Researcher: The target is a PEP-CTERM protein-sorting domain-containing protein from the PVC group.

Target sequence: MNKTQSFATFLIVLGLIASGPASANFLNNPGFEAGAGADADDWGEIVGGPSGTVERSSAMPDTGSFSAYLTVDHVNNPPAGGAYFIEQNQGANTIPDNTVDYDLSFRAKVDSSNFEGIDMFAQIQWLDQDGSDGGGFKGETLTSLIGLGISTSYQQFNLNDLDVSDGADSFLVRFQLSAGAVDNIQNGLYIDNVSLTPVPEPASMALVGLGCLAVVARRRR

Starting minibinder: MKAESFEELLEELKGSNKKRAKRFFETPKRPFKYMLENRPDFSEEARESIEEMVEFLEEIIEKL

This is the structural model for those sequences.
């Protein structure tokens, strides 16, 4: 084997060793596929008003057969303020490491680009559910999807490097449609393929790199 | 029994964990406040209706 072939073999082996396993998604039922009718397993559907809905829906999934679908309709129903949510909270001690950042990603679209009196949000709340009286709120990231340019076509949203609030042992991931009592407004929010994953620490990557170097060094004469 | 009036709903919430009830209403309030602060494009009708939602939620939280 000449020096060029040996170097290429070394790079391929190092690349394979440096490729760690993909982080597991902390969310259950992330594509809304598990459920019964409009009820998605492991998700709470909260309808906080008389003129909207929150459903597991087969109308326009991004992938698979179902998505979340949150609506407000002041055309066919009386205009009334409302807050419509789909959320997942797995209880205490569901974050094994609160010293690393997390990435939240999802696919989303709306029914209409008319956002009069309406906003849509992705939210993660960091909670301490084991050591407090059930209020447990330690912090949140609240992000307007309108501010990120959500449109009538599905697109990928990535909220990266989310800091876990100090003292949190768990999370709540929530998507919400909020509307004022404005006459003749109507819209819907589709969410699909939600993922919450930890970001690896630099020290963990350094240990993998040192392991690869140790293997190569032992092979040298 | 289900609550048949706003006052019955408040009494049921006061009988539960007050901090959980407070968090339940604080959570939707923050998005509405965000809208007031970040949506200058809203019509006056829209802005006023969202202000009313914030006031309503603040009243509930205060009464808990």
């Amino acid at each position: 084997m000449n020096k060029t072939q040996s170097f290429a073999t070394f790079l391929i082996v190092l690349g394979l060793i440096a490729s760690g396993p993909a982080s597991a998604n902390f969310l259950n039922n992330p594509g809304f596929e598990a459920g019964a009718g409009a009820d998605a397993d492991d998700w709470g559907e909260i309808v906080g008003g008389p003129s909207g809905t929150v459903e597991r829906s087969s109308a326009m999934p991004d992938t698979g057969s179902f998505s979340a679908y949150l609506t407000v309709d002041h055309v066919n129903n009386p205009p009334a303020g409302g807050a419509y949510f789909i959320e997942q909270n797995q209880g205490a001690n569901t974050i094994p490491d609160n010293t690393v950042d997390y990435d939240l990603s999802f696919r989303a679209k709306v029914d209409s680009s008319n956002f009069e009196g309406i906003d849509m949000f992705a939210q993660i709340q960091w909670l301490d559910q084991d050591g407090s009286d059930g209020g447990g709120f330690k912090g949140e990231t609240l992000t307007s999807l309108i501010g990120l340019g959500i449109s009538t076509s599905y697109q990928q949203f990535n909220l990266n490097d989310l800091d876990v609030s100090d003292g949190a042992d768990s999370f709540l991931v929530r998507f919400q449609l909020s509307a004022g009592a404005v006459d003749n407004i109507q819209n819907g929010l589709y969410i699909d393929n939600v993922s919450l994953t930890p970001v690896p620490e630099p020290a963990s990557m350094a240990l993998v790199g040192l392991g690869c170097l140790a293997v190569v060094a032992r092979r040298r004469r | 029994m289900k609550a048949e009036s706003f006052e019955e709903l408040l009494e049921e919430l006061k009988g539960s964990n007050k901090k959980r009830a407070k968090r339940f209403f604080e959570t939707p309030k923050r998005p509405f406040k965000y809208m007031l602060e970040n949506r200058p494009d809203f019509s006056e009708e829209a802005r006023e209706s969202i202000e009313e939602m914030v006031e309503f939620l603040e009243e509930i939280i205060e009464k808990l």

Modeller: Every structure and outcome here is computed, and no binding has been measured.

Researcher: Should I expect proline 28 to isoleucine to leave binding intact, or change it?

Modeller: Change it for the better, the model predicts. In the binder's second helix, Ile28 keeps proline's contact with target Phe85 and adds a backbone hydrogen bond to target Gln176. Binder Thr27 also gains a hydrogen bond to target Arg174. A branched hydrophobic side chain probably suits this aromatic surface. This mutant becomes the baseline.

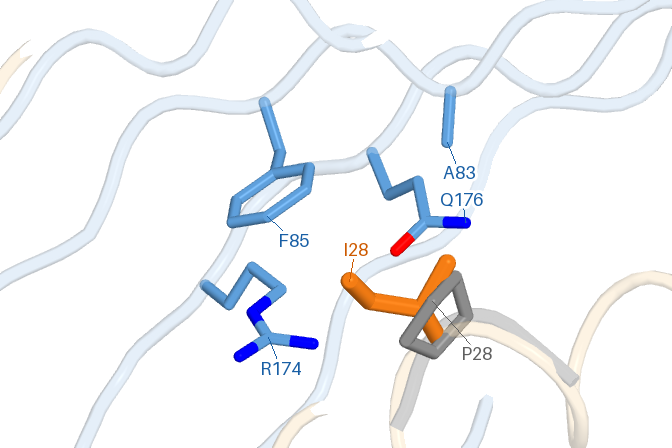
Proline 28 to isoleucine near target Phe85 and Gln176, with the old side chain gray, the new orange and target residues blue. The close-ups each come from a single predicted structure, whose polar contacts are dashed; a bond that most other predictions lack is treated as absent in the text.

Researcher: Are isoleucine 28 to alanine, arginine 39 to lysine, glutamate 45 to tryptophan and isoleucine 50 to proline together likely to make the binder stickier?

Modeller: No, likely far less sticky. The mutant cannot be placed reliably. In the baseline, binder Arg39 pairs with target Asp119 and hydrogen-bonds to the nearby backbone, a network lysine may not reproduce. Proline could also disrupt the third helix, but neither cause is isolated.

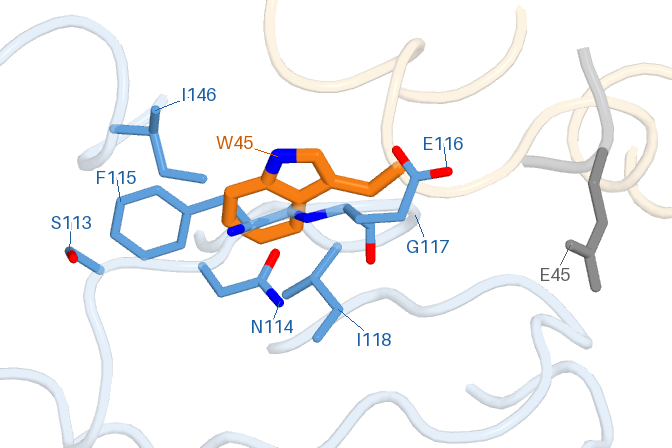
Glutamate 45 to tryptophan, overlaid on the baseline pose, near target Phe115, Glu116 and Ile118.

Researcher: With tyrosine 34 to tryptophan, would binding suffer?

Modeller: No, it is predicted to hold steady. This second-helix position rests against target Phe121 and Ser144 with either ring, so the extra bulk seems tolerated but unrewarded. The baseline stays.

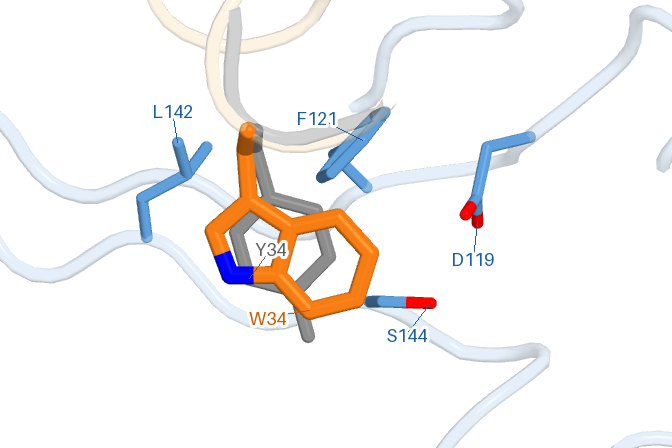
Tyrosine 34 to tryptophan beside target Phe121 and Ser144.

Researcher: If we make arginine 23 to glycine, tyrosine 34 to aspartate, glutamate 45 to isoleucine and isoleucine 50 to glutamate, do we lose affinity?

Modeller: Yes, predicted affinity falls sharply, and no trustworthy complex emerges. Aspartate puts a charge where a ring met target Phe121, and glycine removes the side chain that lay against target Phe137. Either might contribute, as might the others.

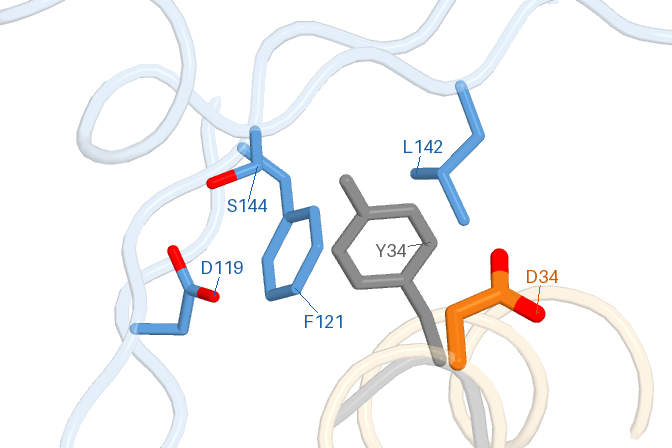
Tyrosine 34 to aspartate, overlaid on the baseline pose, near target Asp119 and Phe121.

Researcher: Were the binder to carry alanine 46 to glutamate, how would it fare?

Modeller: Likely on par with the baseline. In the third helix, Glu46 keeps alanine's contact with target Glu116, reaches target Val182 and hydrogen-bonds to the target's Gly117 backbone. Binder Phe42 and Ser43 lose their hold on Glu116, however, so gains and losses may cancel.

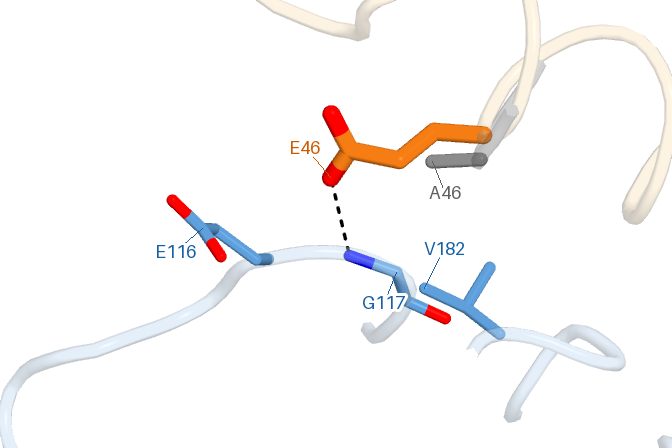
Alanine 46 to glutamate among target Glu116, Gly117 and Val182.

Researcher: Is the methionine 1 to phenylalanine mutant a stronger or weaker binder?

Modeller: Neither, by prediction. Methionine only grazes target Glu45 and Ile46, whereas the ring settles against Ile46. A contact at the end of a presumably flexible tail may count for little.

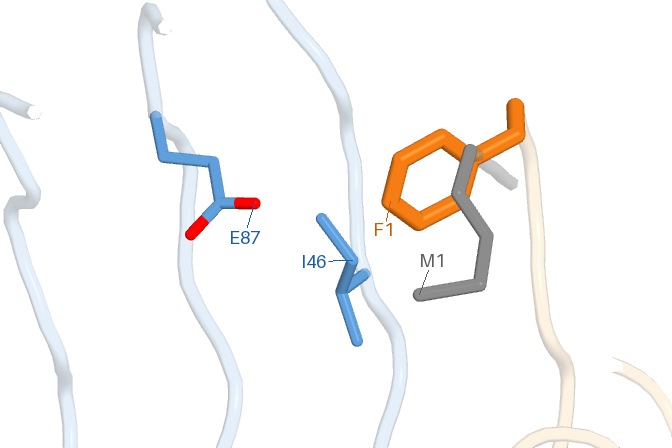
Methionine 1 to phenylalanine near target Ile46 and Glu87.

Researcher: Would alanine 3 to leucine, serine 5 to arginine, phenylalanine 24 to lysine and proline 31 to leucine leave binding intact?

Modeller: No, it is predicted to become much worse. Binder positions 3 and 5 lose their backbone pairing with target Val47. Binder Lys24 trades contact with target Phe85 for a salt bridge to target Glu87, but sits near the target's positive Arg174. Binder Leu31 retains proline's contacts, so the damage may lie elsewhere.

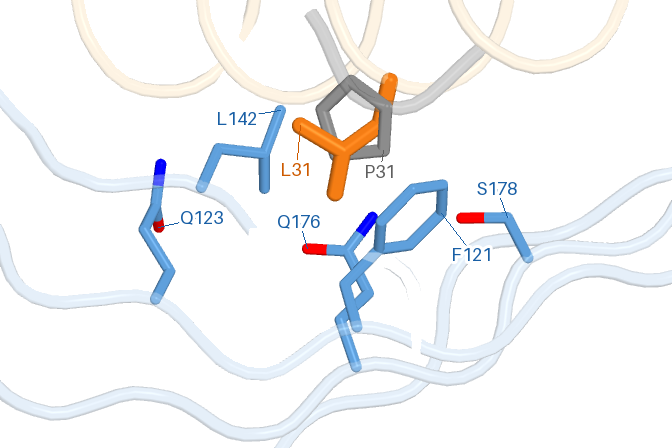
Proline 31 to leucine among target Phe121, Leu142 and Gln176.

Researcher: Are phenylalanine 24 to methionine, threonine 27 to valine, phenylalanine 42 to tyrosine and serine 43 to aspartate likely to make it stickier?

Modeller: No, likely far less sticky. Binder Val27 lacks the hydroxyl for threonine's hydrogen bonds to target Gln125 and Arg174, and binder Asp43 brings negative charge beside target Glu116. Binder Met24 leaves target Phe85. Binder Tyr42 gains a bond to the target's Ile118 backbone while binder Arg39 loses its own. The lost polar contacts are plausible but unproven causes.

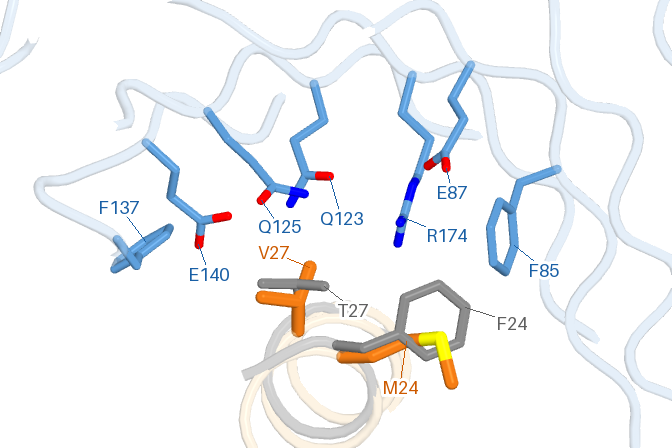
Threonine 27 to valine and phenylalanine 24 to methionine near target Phe85, Gln125 and Arg174.

Researcher: Would binding suffer with methionine 1 to alanine?

Modeller: No, it should hold steady in the model. Like methionine, alanine only skims the target around its Glu45, again suggesting that this terminal side chain matters little.

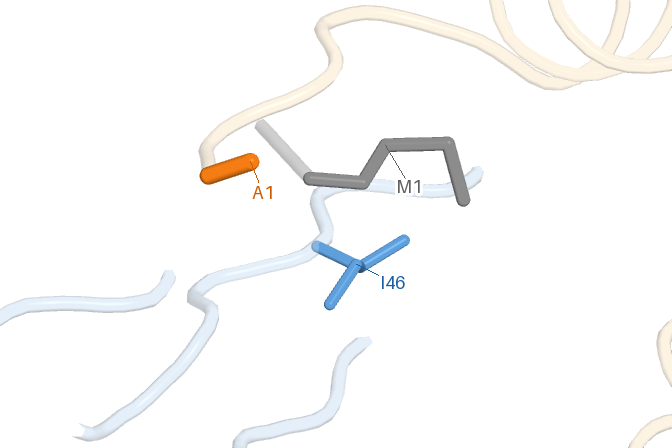
Methionine 1 to alanine near target Ile46.

Researcher: Do we lose affinity with isoleucine 28 to threonine, proline 31 to tryptophan, glutamate 45 to isoleucine and methionine 53 to lysine?

Modeller: Yes, a large loss is predicted, with no dependable placement. Tryptophan may be too bulky where proline fits among target Phe121, Leu142 and Gln176, and threonine offers target Phe85 less hydrophobic surface. The individual effects cannot be separated.

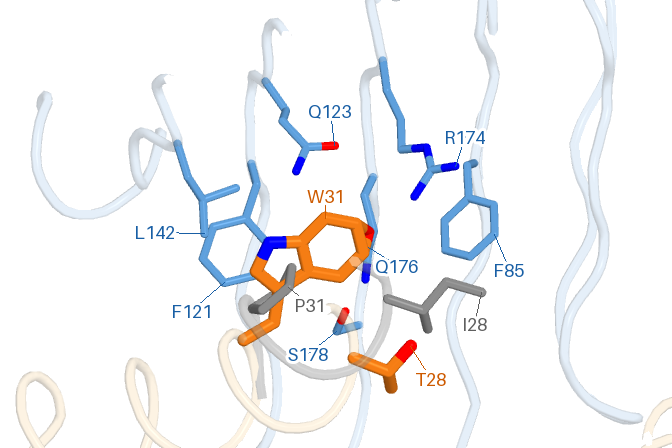
Proline 31 to tryptophan and isoleucine 28 to threonine near target Phe85, Phe121 and Leu142.

Researcher: How would the binder fare with serine 5 to asparagine, threonine 27 to serine, phenylalanine 42 to leucine and methionine 53 to glutamine?

Modeller: Likely level with the baseline. Binder Ser27 preserves the hydrogen bonds to target Gln125 and Arg174, which valine lost, suggesting that the hydroxyl matters more than the methyl. Binder Asn5, Leu42 and Gln53 have reduced contact with target Val47, Gly117 and Gly82 respectively, at no apparent net cost.

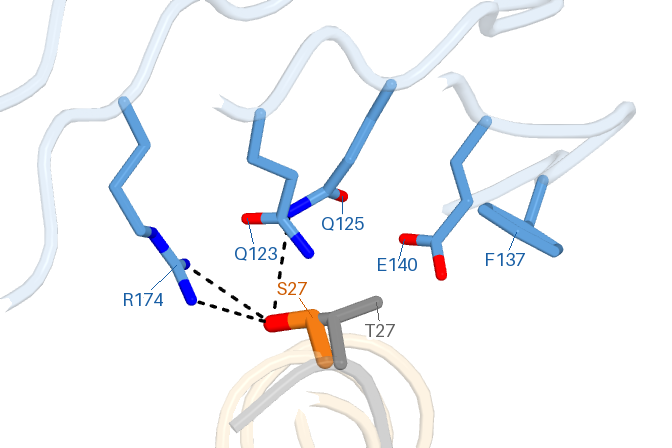
Threonine 27 to serine near target Gln123, Gln125 and Arg174.

Researcher: Is the glutamate 4 to serine mutant stronger or weaker?

Modeller: About on par, the prediction says. Both residues merely brush target Val47 and Gly49 from the binder's tail, so little is lost or gained.

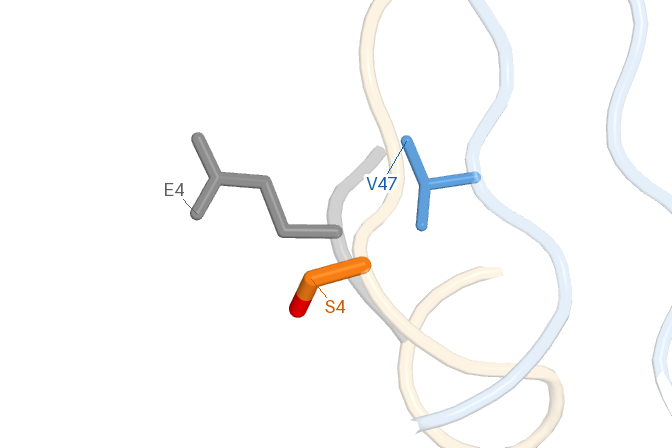
Glutamate 4 to serine near target Val47.

Researcher: Should I expect arginine 23 to asparagine, proline 31 to lysine, arginine 39 to lysine and glutamate 45 to arginine to change binding?

Modeller: Yes, the prediction is far worse, and the binding position is uncertain. Binder Lys31 could bury a charge beside target Phe121 and Leu142. The binder's Arg39 network and its Glu45 bond to the target's Asp183 backbone are also at risk, so no single cause stands out.

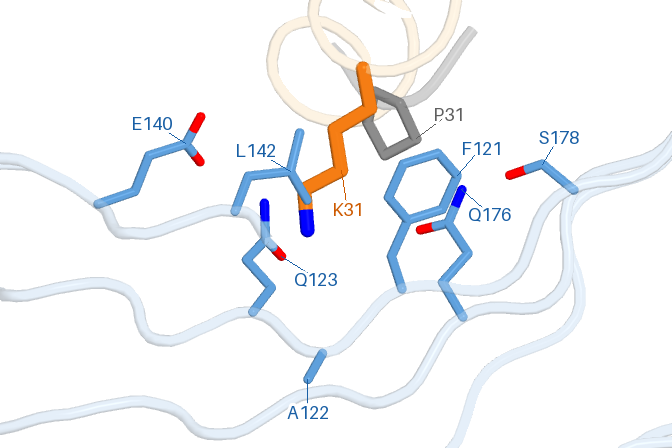
Proline 31 to lysine, overlaid on the baseline pose, among target Phe121, Leu142 and Gln176.

Researcher: Are alanine 3 to threonine, arginine 23 to tyrosine, proline 31 to methionine and isoleucine 50 to arginine likely to make it stickier?

Modeller: No, likely much less so, with no convincing complex. Binder Arg23 lay against target Phe137 and binder Pro31 against target Phe121, while binder Ile50 hardly met the target. Those contacts do not explain the result.

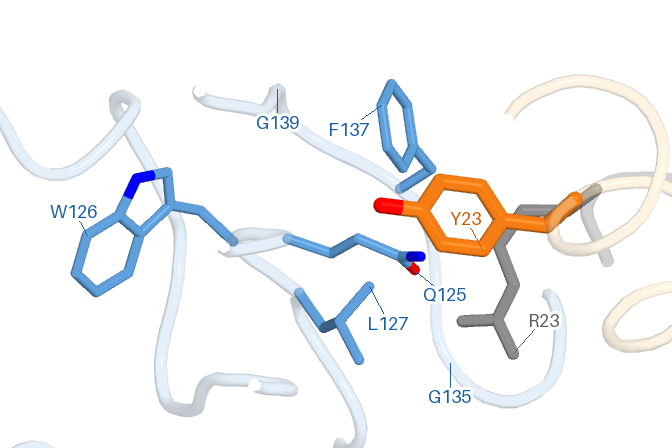
Arginine 23 to tyrosine, overlaid on the baseline pose, near target Gly135 and Phe137.

Researcher: With methionine 1 to glycine, glutamate 4 to leucine, arginine 23 to glutamate and phenylalanine 24 to threonine, would binding suffer?

Modeller: No, predicted binding improves. Binder Leu4 now lies against target Ile46 and pairs its backbone with target Glu45 and Val47, while binder Gly1 hydrogen-bonds to target Asp39. Binder Glu23 keeps arginine's contact with target Phe137 and adds hydrogen bonds to the backbone there and at Gly136. Binder Thr24 gives up target Phe85, so that contact seems dispensable. Better anchoring of the tail and second helix may explain the gain, though credit belongs to the set. This is the new baseline.

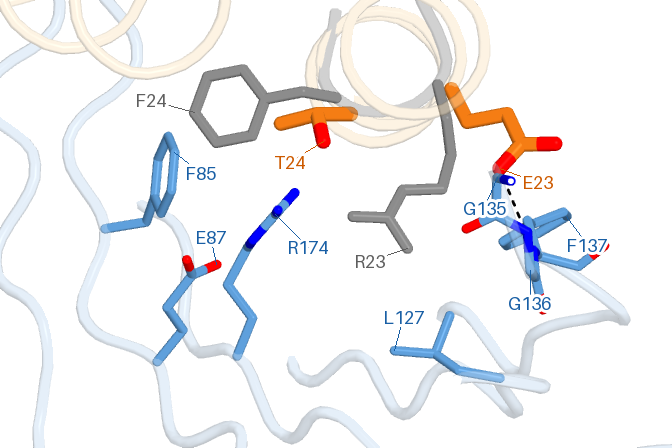
Arginine 23 to glutamate and phenylalanine 24 to threonine near target Phe85, Gly136 and Phe137.

Researcher: If we make serine 5 to isoleucine, phenylalanine 32 to histidine, phenylalanine 42 to histidine and isoleucine 50 to tyrosine, do we lose affinity?

Modeller: Yes, predicted affinity falls. Binder His32, His42 and Tyr50 gain hydrogen bonds to the target backbone at Gly82, Phe115 and Gly117 respectively, while binder Ile5 stays peripheral. But position 32 loses contact with target Ala83, and binder Arg39 loses its bonds to the target backbone. The new bonds apparently fail to compensate.

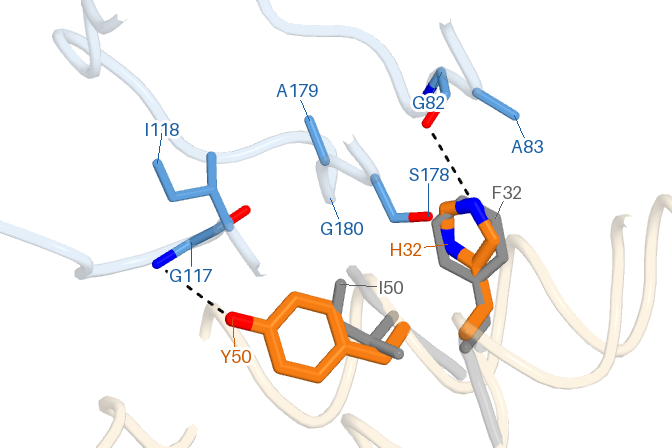
Phenylalanine 32 to histidine and isoleucine 50 to tyrosine near target Ala83, Gly117 and Ser178.

Researcher: How would the binder fare with serine 5 to alanine, lysine 19 to arginine, phenylalanine 32 to arginine and serine 43 to threonine?

Modeller: Likely worse than the baseline. Binder Arg32 swaps the ring's fit against target Ala83 and Ser178 for hydrogen bonds to the target backbone. Binder Arg19 loses lysine's salt bridge to target Asp133, and the tail bearing Ala5 loosens. Binder Thr43 still holds target Glu116. Both polar replacements at 32 come in weaker mutants, hinting at a hydrophobic preference.

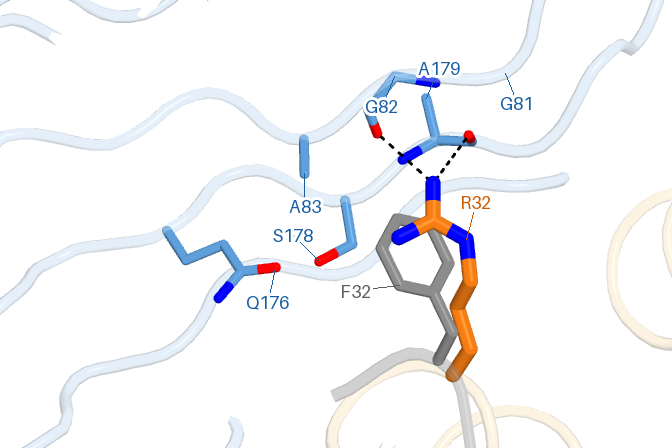
Phenylalanine 32 to arginine near target Gly82, Ala83 and Ala179.

Researcher: Which design is best overall, and what does this target want?

Modeller: The best has Gly1, Leu4, Glu23, Thr24 and Ile28, and its modelled interface is confident: GKALSFEELLEELKGSNKKRAKETFETIKRPFKYMLENRPDFSEEARESIEEMVEFLEEIIEKL

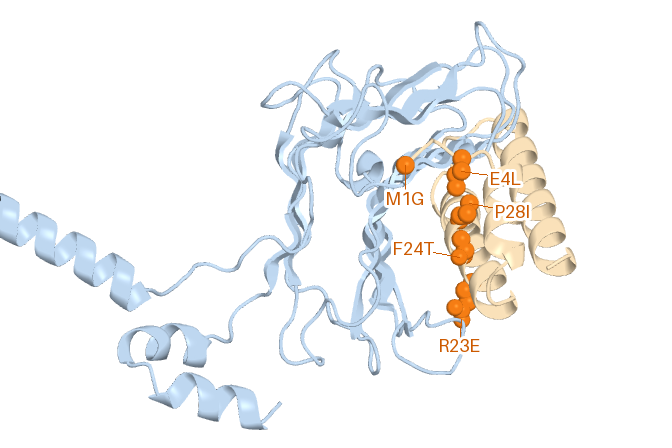
The final complex, target pale blue and binder pale orange, with side chains that differ from the start as orange spheres.

The predictions favor a hydrophobic face on the binder's second helix: Ile28 against target Phe85, Phe32 against target Ala83, and Pro31, an aromatic at 34 and Met35 around target Phe121. Isoleucine 28 is the only gain traced to a single mutation.

Around that face, they favor a hydroxyl at binder 27 for target Gln125 and Arg174, Glu23 beside the target's Phe137 loop, and Leu4 on a tail running along target Ile46. Binder Lys19, Arg30 and Arg39 supply salt bridges to target Asp133, Glu140 and Asp119, while binder Ser43 holds target Glu116 and binder Glu45 and Ser49 grip the loop around target Val182.

They argue against charge at binder 31, 32 or 34, great bulk at 31, proline within the third helix, and trading established contacts for extra hydrogen bonds. Those warnings come mostly from combined mutations, so each remains an inference.